Designing a minibinder against a plant SUMO

The target was the small ubiquitin-related modifier (SUMO) from Streptophyta: MSGAAIGEEEKKSANDQSDHINLKVKSQDGNEVFFRIKRSTQLKKLMKAYCDRLSVNFNAIAFLFDDCRLKAEQTPDELEMEDGDEIDAMLHQTGGTTL

The starting design was a minibinder of 90 residues: NKKKEKEKIRIIQIIDGLTIINEIIIDDDGDIIFIITVIPNNGKPNKKTKKLVEKLVNKIWRILRKFRRKFRRDLRKFIIALILFFLLLV

A model of the two together, with the target as the first chain:
């Protein structure tokens, strides 16, 4: 019945895809920005791109991954990020939470 | 001003009350950065719309991977293929 399942060869990576990852940055406002960047790219590029597109001040946003605040100089490789990982973008001060 | 302008391509679509902006940026190192921005036009998207967004983004990532392999030395052909793909989604 199922006799065709033969071991398949994995293609070794010369693929650009193996050095890139997909990351999702979500805000409390429901806005989402999806990035595909190189694993060696400093997250500064992602952070600035996010802020530019949502018209927010770079210094007003904290980016969190695994409960840790991200630094601009870090890379996905240093943080061992995986494809599909999520980053939370949080405003330092929203002020209006109680009302 | 302080930063050099990067080459970028933008494709804007409005689907089901969402503004979806697909961007391809080529930085100074020649690295390609892909950005998909999803902005709800009505404040918050419903469940059906969120599901559509996930499907669309995942499809875009899969197509980016395939086209990048096929056109890895010819960025122009890669961009044209993506534009044609987005036209078919509309």
């Amino acid at each position: 019945m199922s006799g065709a399942a033969i071991g398949e060869e994995e293609k070794k990576s010369a693929n650009d895809q193996s050095d890139h990852i997909n990351l999702k940055v979500k805000s409390q406002d429901g806005n989402e920005v999806f990035f595909r960047i190189k694993r060696s790219t400093q997250l500064k590029k992602l952070m600035k791109a996010y802020c530019d597109r949502l018209s927010v001040n770079f210094n007003a946003i904290a980016f969190l991954f695994d409960d840790c605040r991200l630094k601009a100089e870090q890379t996905p490789d240093e943080l061992e990020m995986e494809d599909g990982d999520e980053i939370d973008a949080m405003l330092h001060q929203t002020g209006g939470t109680t009302l | 001003n302080k930063k050099k302008e990067k080459e970028k391509i933008r494709i804007i679509q409005i689907i089901d009350g969402l503004t979806i902006i697909n961007e391809i940026i080529i930085d100074d190192d020649g690295d390609i950065i892909f950005i998909i921005t999803v902005i709800p036009n009505n404040g918050k998207p419903n469940k059906k719309t969120k599901k559509l967004v996930e499907k669309l983004v995942n499809k875009i990532w899969r197509i980016l991977r395939k086209f990048r392999r096929k056109f890895r030395r010819d960025l122009r052909k890669f961009i044209i293929a993506l534009i044609l793909f987005f036209l078919l989604l509309v």

The site lay along an exposed strand of the target. The binder's third strand paired with it through backbone hydrogen bonds, from binder F34, I36 and V38 to target R36, F34 and E32 respectively. On one side, V53, V57 and W61 of the binder's first helix gathered around target F34. On the other, binder I33 and I35 rested against target I37 and F35. Nearby, binder E23, D27 and D31 formed salt bridges with target R53, K45 and K38.

All structures and binding outcomes described here came from a model, and none was measured. Each trial edited the incumbent, the best binder so far, and was judged against it.

Trial 1, R72H, left predicted binding about the same. Neither arginine nor histidine at this loop position kept a steady contact with the target, so there was apparently little to gain or lose. The starting design remained the incumbent.

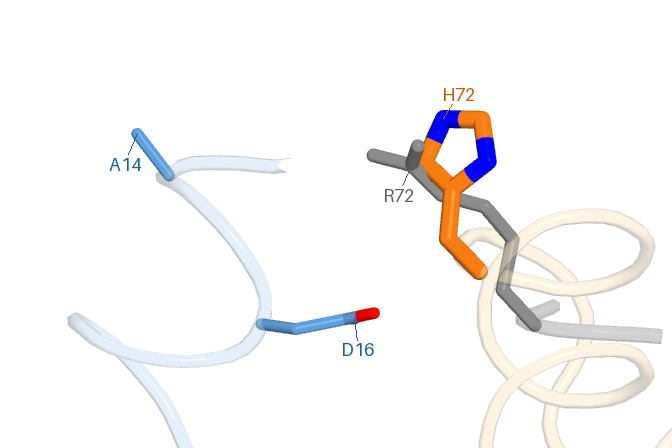
R72H near target A14 and D16, with the old side chain in gray, the new one in orange and target residues in blue. Throughout, dashed lines are the polar contacts of just the one model drawn; the text goes by what most predictions agree on, which may be fewer bonds.

Trial 2, E23K/D27L, brought a large predicted loss and was discarded. The original acids, both on the second strand, had paired with target R53 and K45, and the model could not place the variant with confidence. A lysine facing target R53 plausibly turned attraction into repulsion, though the two edits were not separated.

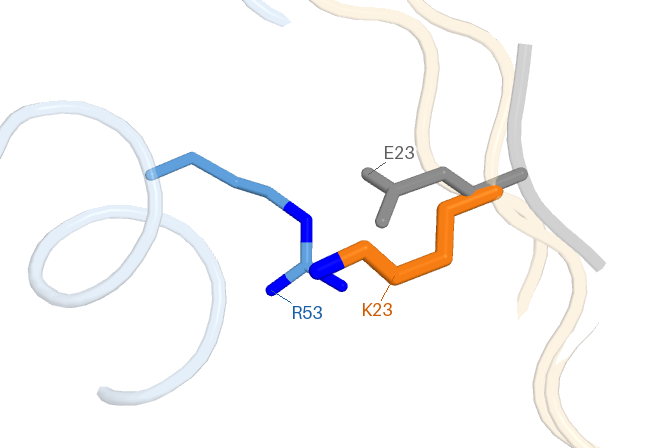
E23K beside target R53, with the variant overlaid on the incumbent's pose.

In trial 3, I39Y was predicted to be very damaging and was dropped. Binder I39, on the third strand, had only grazed target N31, yet the variant had no reliable bound arrangement. So slight a contact did not explain the loss, although tyrosine may have been too bulky beside the paired strands.

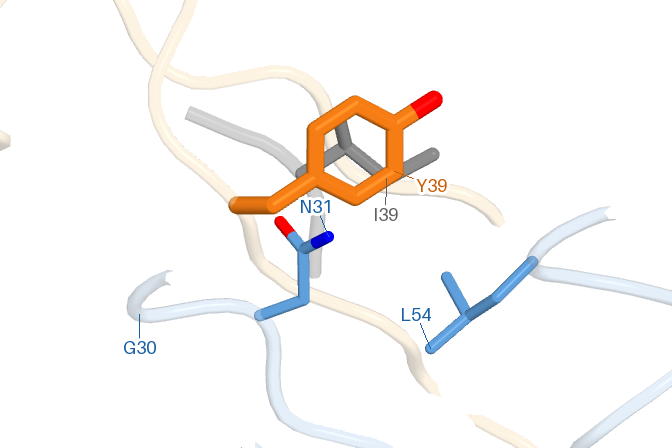
I39Y overlaid on the incumbent's pose, near target G30, N31 and L54.

Trial 4, V57A/R68V, made predicted binding far weaker, and the incumbent stood. In the binder's first helix, V57 had leaned on target F34, while R68 had merely brushed target D16. The variant's placement was uncertain. Alanine may have left a gap beside the aromatic ring, but valine, which favors helices less than arginine does, could also have contributed.

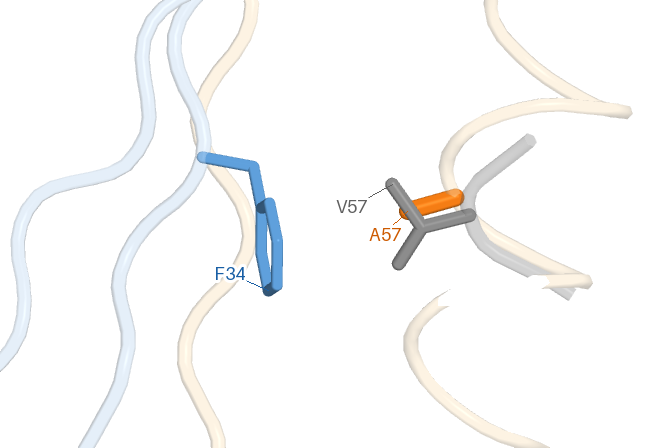
V57A and target F34, shown in the incumbent's pose.

Trial 5, E23R/D27T, was much less likely to bind, by the model, and was set aside. As in trial 2, the acids facing target R53 and K45 were removed, and no dependable complex emerged. Repulsion between binder position 23 and target R53 again fitted the result, though again a second edit was present.

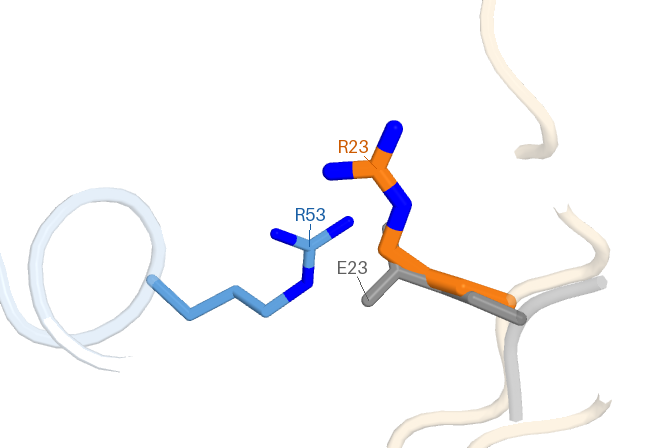
E23R next to target R53, superimposed on the incumbent's pose.

In trial 6, R68Q/R72L was predicted to be tolerated, with no clear change. Binder Q68 exchanged arginine's faint contact with target D16 for a hydrogen bond and close contact with target H20, while L72 stayed free of the target. New contacts did not guarantee a gain, and neither edit was kept.

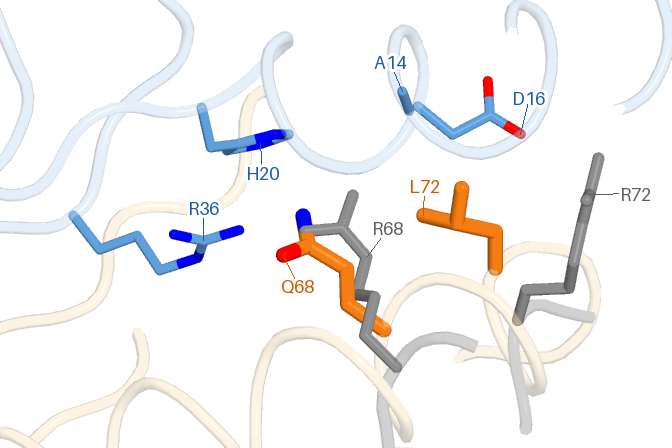
R68Q/R72L with target A14, D16, H20 and R36.

Trial 7, V38K/R68Q, produced a large predicted loss and was rejected. Binder V38 had joined the strand pairing at target E32 and lain against target F34, whereas the variant found no convincing position. Since R68Q had been tolerated in trial 6, suspicion fell on the lysine, perhaps too long and polar to replace a compact, strand-favoring valine.

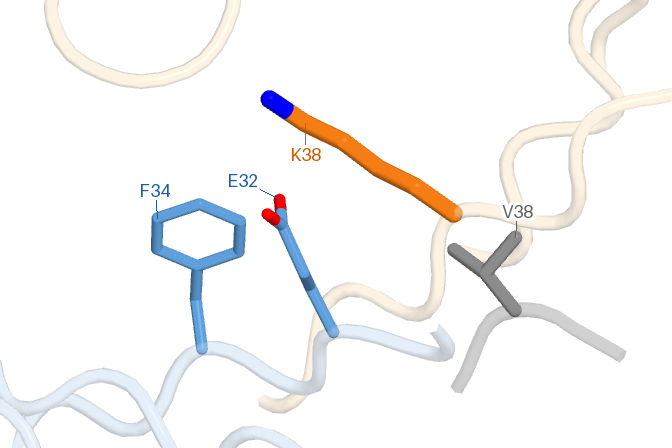
V38K beside target E32 and F34.

Trial 8, E54D, gave a predicted gain. Glutamate at this helix position had made no lasting target contact. Aspartate formed a salt bridge with target K24, although it also approached the like charge of target E32. The edit preserved charge, so the benefit probably came from where the shorter side chain held its carboxylate. This variant became the incumbent.

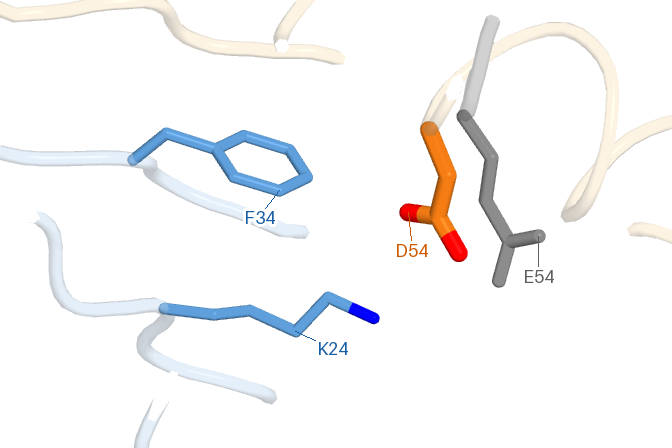
E54D with target K24 and F34.

In trial 9, V38R/P40L was predicted to be very harmful and was not retained. On the third strand, binder V38 had met target E32 and F34, and P40 had rested on target G30. The model could not settle the variant on the target. Larger side chains may have disturbed this end of the pairing, with neither edit's share known.

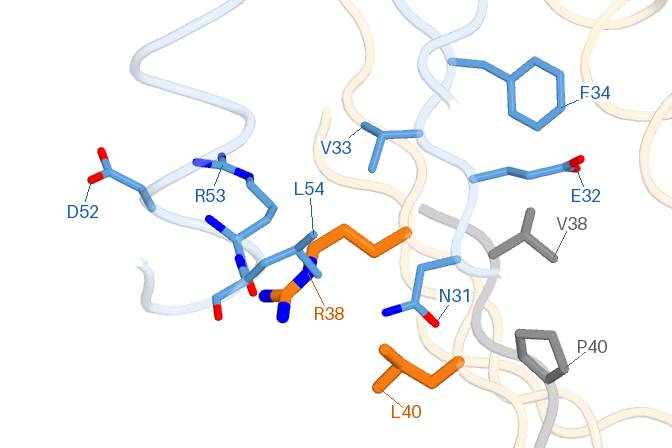
V38R/P40L overlaid on the incumbent's pose, among target N31 to F34 and D52 to L54.

Trial 10, D29Q/D54E, left predicted binding far weaker, so both aspartates stayed. Binder D29, in a loop, had formed a salt bridge with target K45, which glutamine scarcely reached. Restoring E54 removed the bridge to target K24, and a new contact between binder T37 and target R53 did not compensate. The loss exceeded the gain of trial 8, suggesting that the charge at position 29 mattered too.

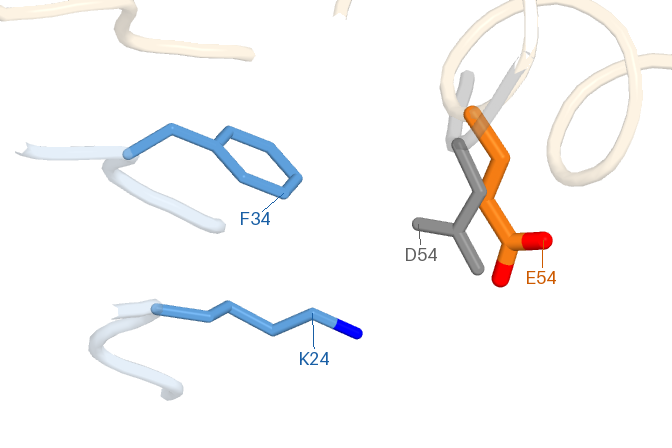
D54E with target K24 and F34.

Trial 11, F34D/K44N, led to a predicted loss and was discarded. Binder position 34 kept its backbone hydrogen bond to target R36 but no longer nestled against that residue. In a binder loop, N44 lost lysine's marginal contact with target Q28. An aromatic ring can lie favorably along an arginine, so its removal was the likelier cause, though it was not tested alone.

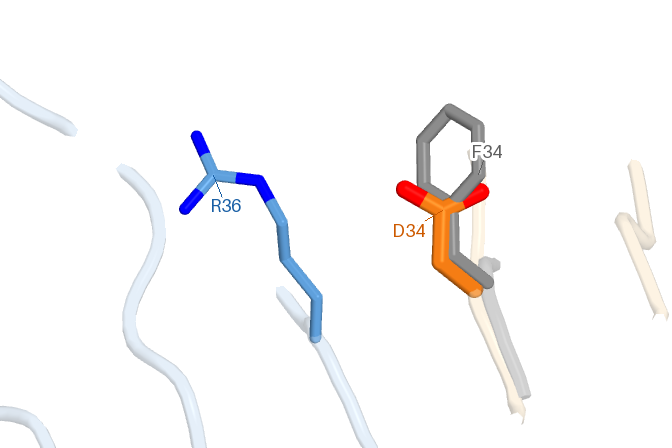
Binder F34D beside target R36.

In trial 12, E23W/V38E was far less likely to bind, by the model, and the incumbent held. The old residues had supplied a salt bridge to target R53 and contacts with target E32 and F34; the new ones could not be located reliably. Glutamate near target E32 may have been repelled, and tryptophan may have crowded target R53.

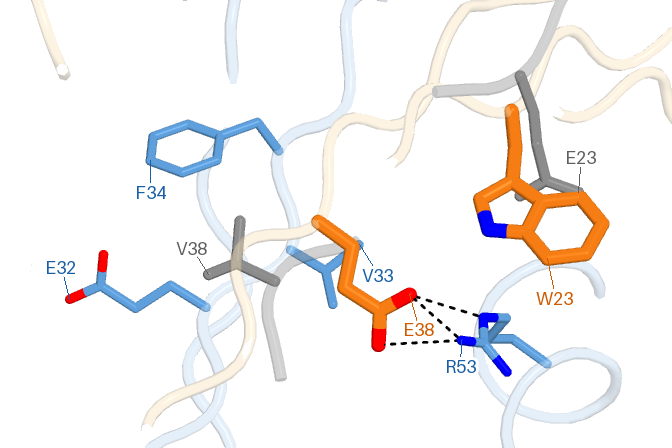
E23W/V38E with target E32, V33, F34 and R53.

Trial 13, D27E/I33S, was predicted to be severely damaging and was dropped. Both strand positions had engaged target K45, D27 through charge and I33 through nonpolar contact, and the variant yielded no trustworthy complex. Glutamate kept the charge while serine gave up hydrophobic surface, which pointed toward I33S without isolating it.

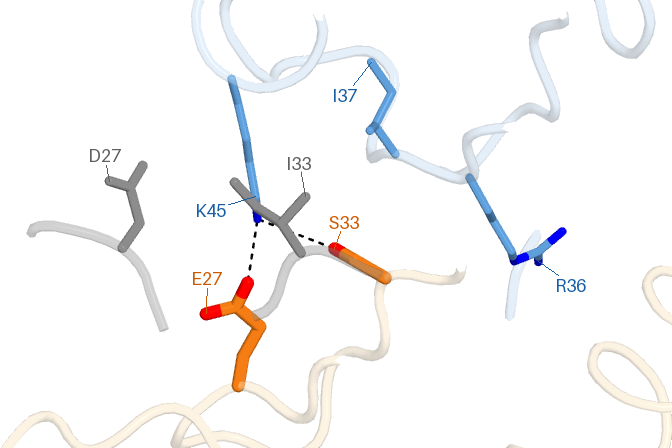
D27E/I33S near target R36, I37 and K45.

Trial 14, K3D/R68E, made predicted binding stronger. Neither old residue had held a steady target contact in the incumbent, and D3, in a loop, had none either. On the helix, however, E68 formed a salt bridge with target R36. That was the visible explanation, although both charge reversals could have suited this basic site. The pair entered the incumbent.

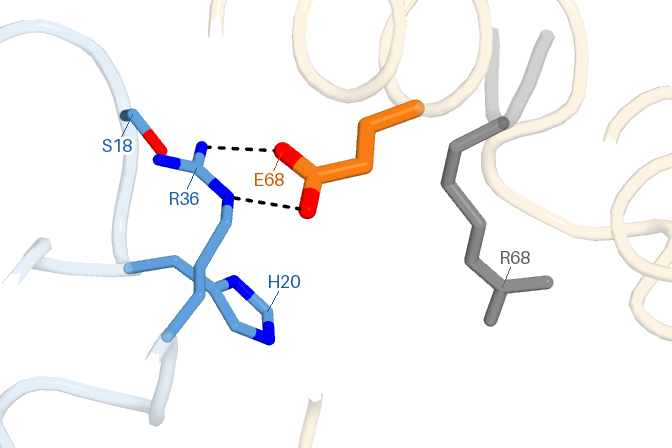
R68E with target S18, H20 and R36.

In trial 15, E23D was predicted to be harmless but no better, and was not adopted. The shorter acid preserved the salt bridge to target R53, and binder T37 gained a hydrogen bond to that arginine. Binder K8 no longer sat close to target R53, while binder V38 lost its contacts with target E32 and F34. These shifts may have balanced out, and either acid seemed to serve.

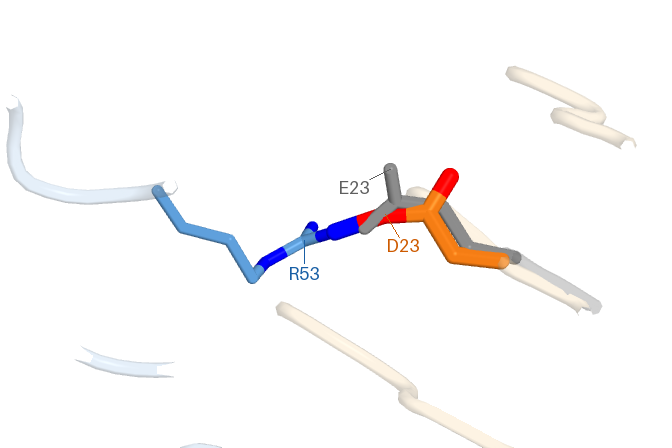
E23D beside target R53.

Trial 16, V38Y/W61A, caused a large predicted loss and was rejected. Binder W61 had spread from the helix across target N22, F34, F35 and R36, with V38 also touching target F34. No well-defined complex remained. Alanine could hardly replace so broad a ring, but tyrosine at position 38 might also have fitted poorly.

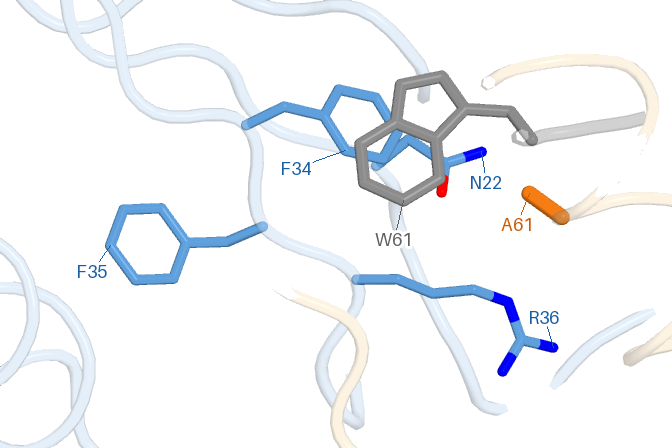
W61A with target N22, F34, F35 and R36.

Trial 17, D27Y/I35M, was predicted to be advantageous and became the incumbent. On the third strand, M35 kept isoleucine's contacts with target F35 and R53 and also reached target V33 and A49. The flexible methionine plausibly filled the space between the target's strand and helix more fully. Binder Y27 lay against target K45 in place of the old salt bridge.

Elsewhere, binder D3 gained a bridge to target K44 and touched target K45, while binder D31 lost its bridge to target K38. One like-charge pairing disappeared, binder K8 with target R53, and another arose, binder E5 with target D52. Neither edit could be credited alone.

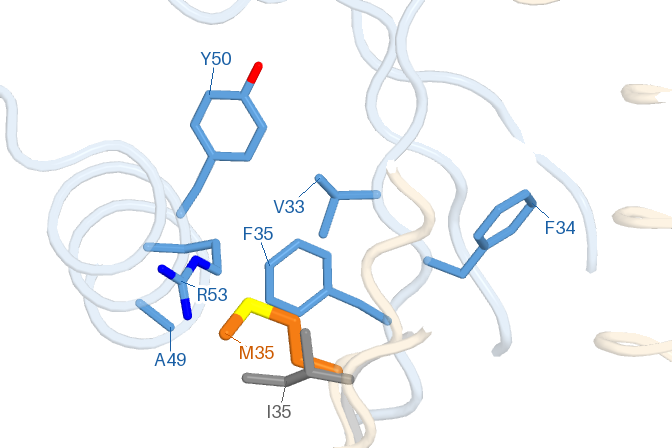
I35M among target V33, F34, F35, A49, Y50 and R53.

Trial 18, K2P/N58D, left predicted binding essentially unchanged and was not kept. Binder loop position 2 only skimmed target K45 before and after, and helix position 58 never steadily engaged the target. Binder D3 shifted its close contact from target K45 to K44, apparently with little consequence.

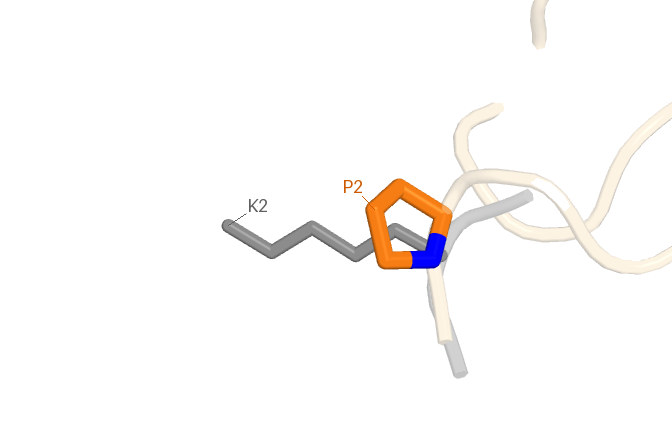
K2P, with no target residue near enough to be drawn.

The best design overall came from trial 17 and carried K3D/D27Y/I35M/E54D/R68E. Its predicted binding was far stronger than that of the starting design, and its interface was modelled with confidence.

Its sequence was: NKDKEKEKIRIIQIIDGLTIINEIIIYDDGDIIFMITVIPNNGKPNKKTKKLVDKLVNKIWRILRKFERKFRRDLRKFIIALILFFLLLV

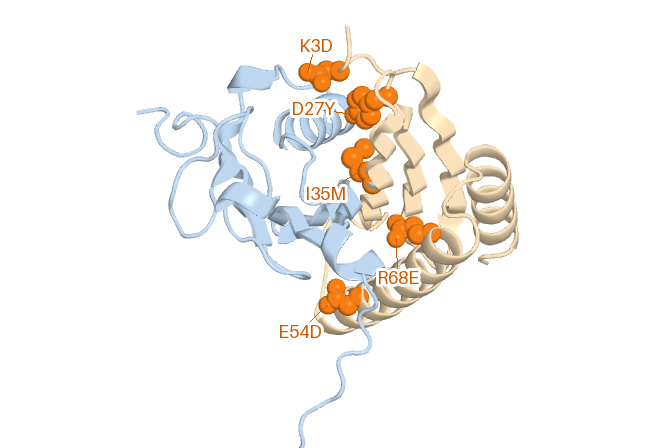
The final complex, with the target in pale blue, the binder in pale orange and side chains that differ from the start as orange spheres.

The predictions favored a binder that paired its third strand with target F34 and R36 and flanked that pairing with hydrophobic side chains. On the binder strand these were isoleucine at 33, an aromatic ring at 34 and methionine at 35, the last accompanied by tyrosine at 27 on the neighboring strand. On the helix, V53, V57 and the broad W61 covered target F34.

Around this core, the predictions favored acids facing the target's basic residues: binder D3 toward target K44, D29 and D31 toward target K45, and E68 toward target R36. They also preferred aspartate to glutamate at binder position 54 and accepted either acid at 23, although neither position's salt bridge persisted in the final model.

The binder changes to avoid, by the model, were tyrosine at 39, basic or bulky residues at 23, large or charged residues at 38, loss of the acid at 29, and smaller or polar replacements at 33, 34, 57 and 61. Of these, only tyrosine at 39 was tried alone, so the other cautions rested on paired edits.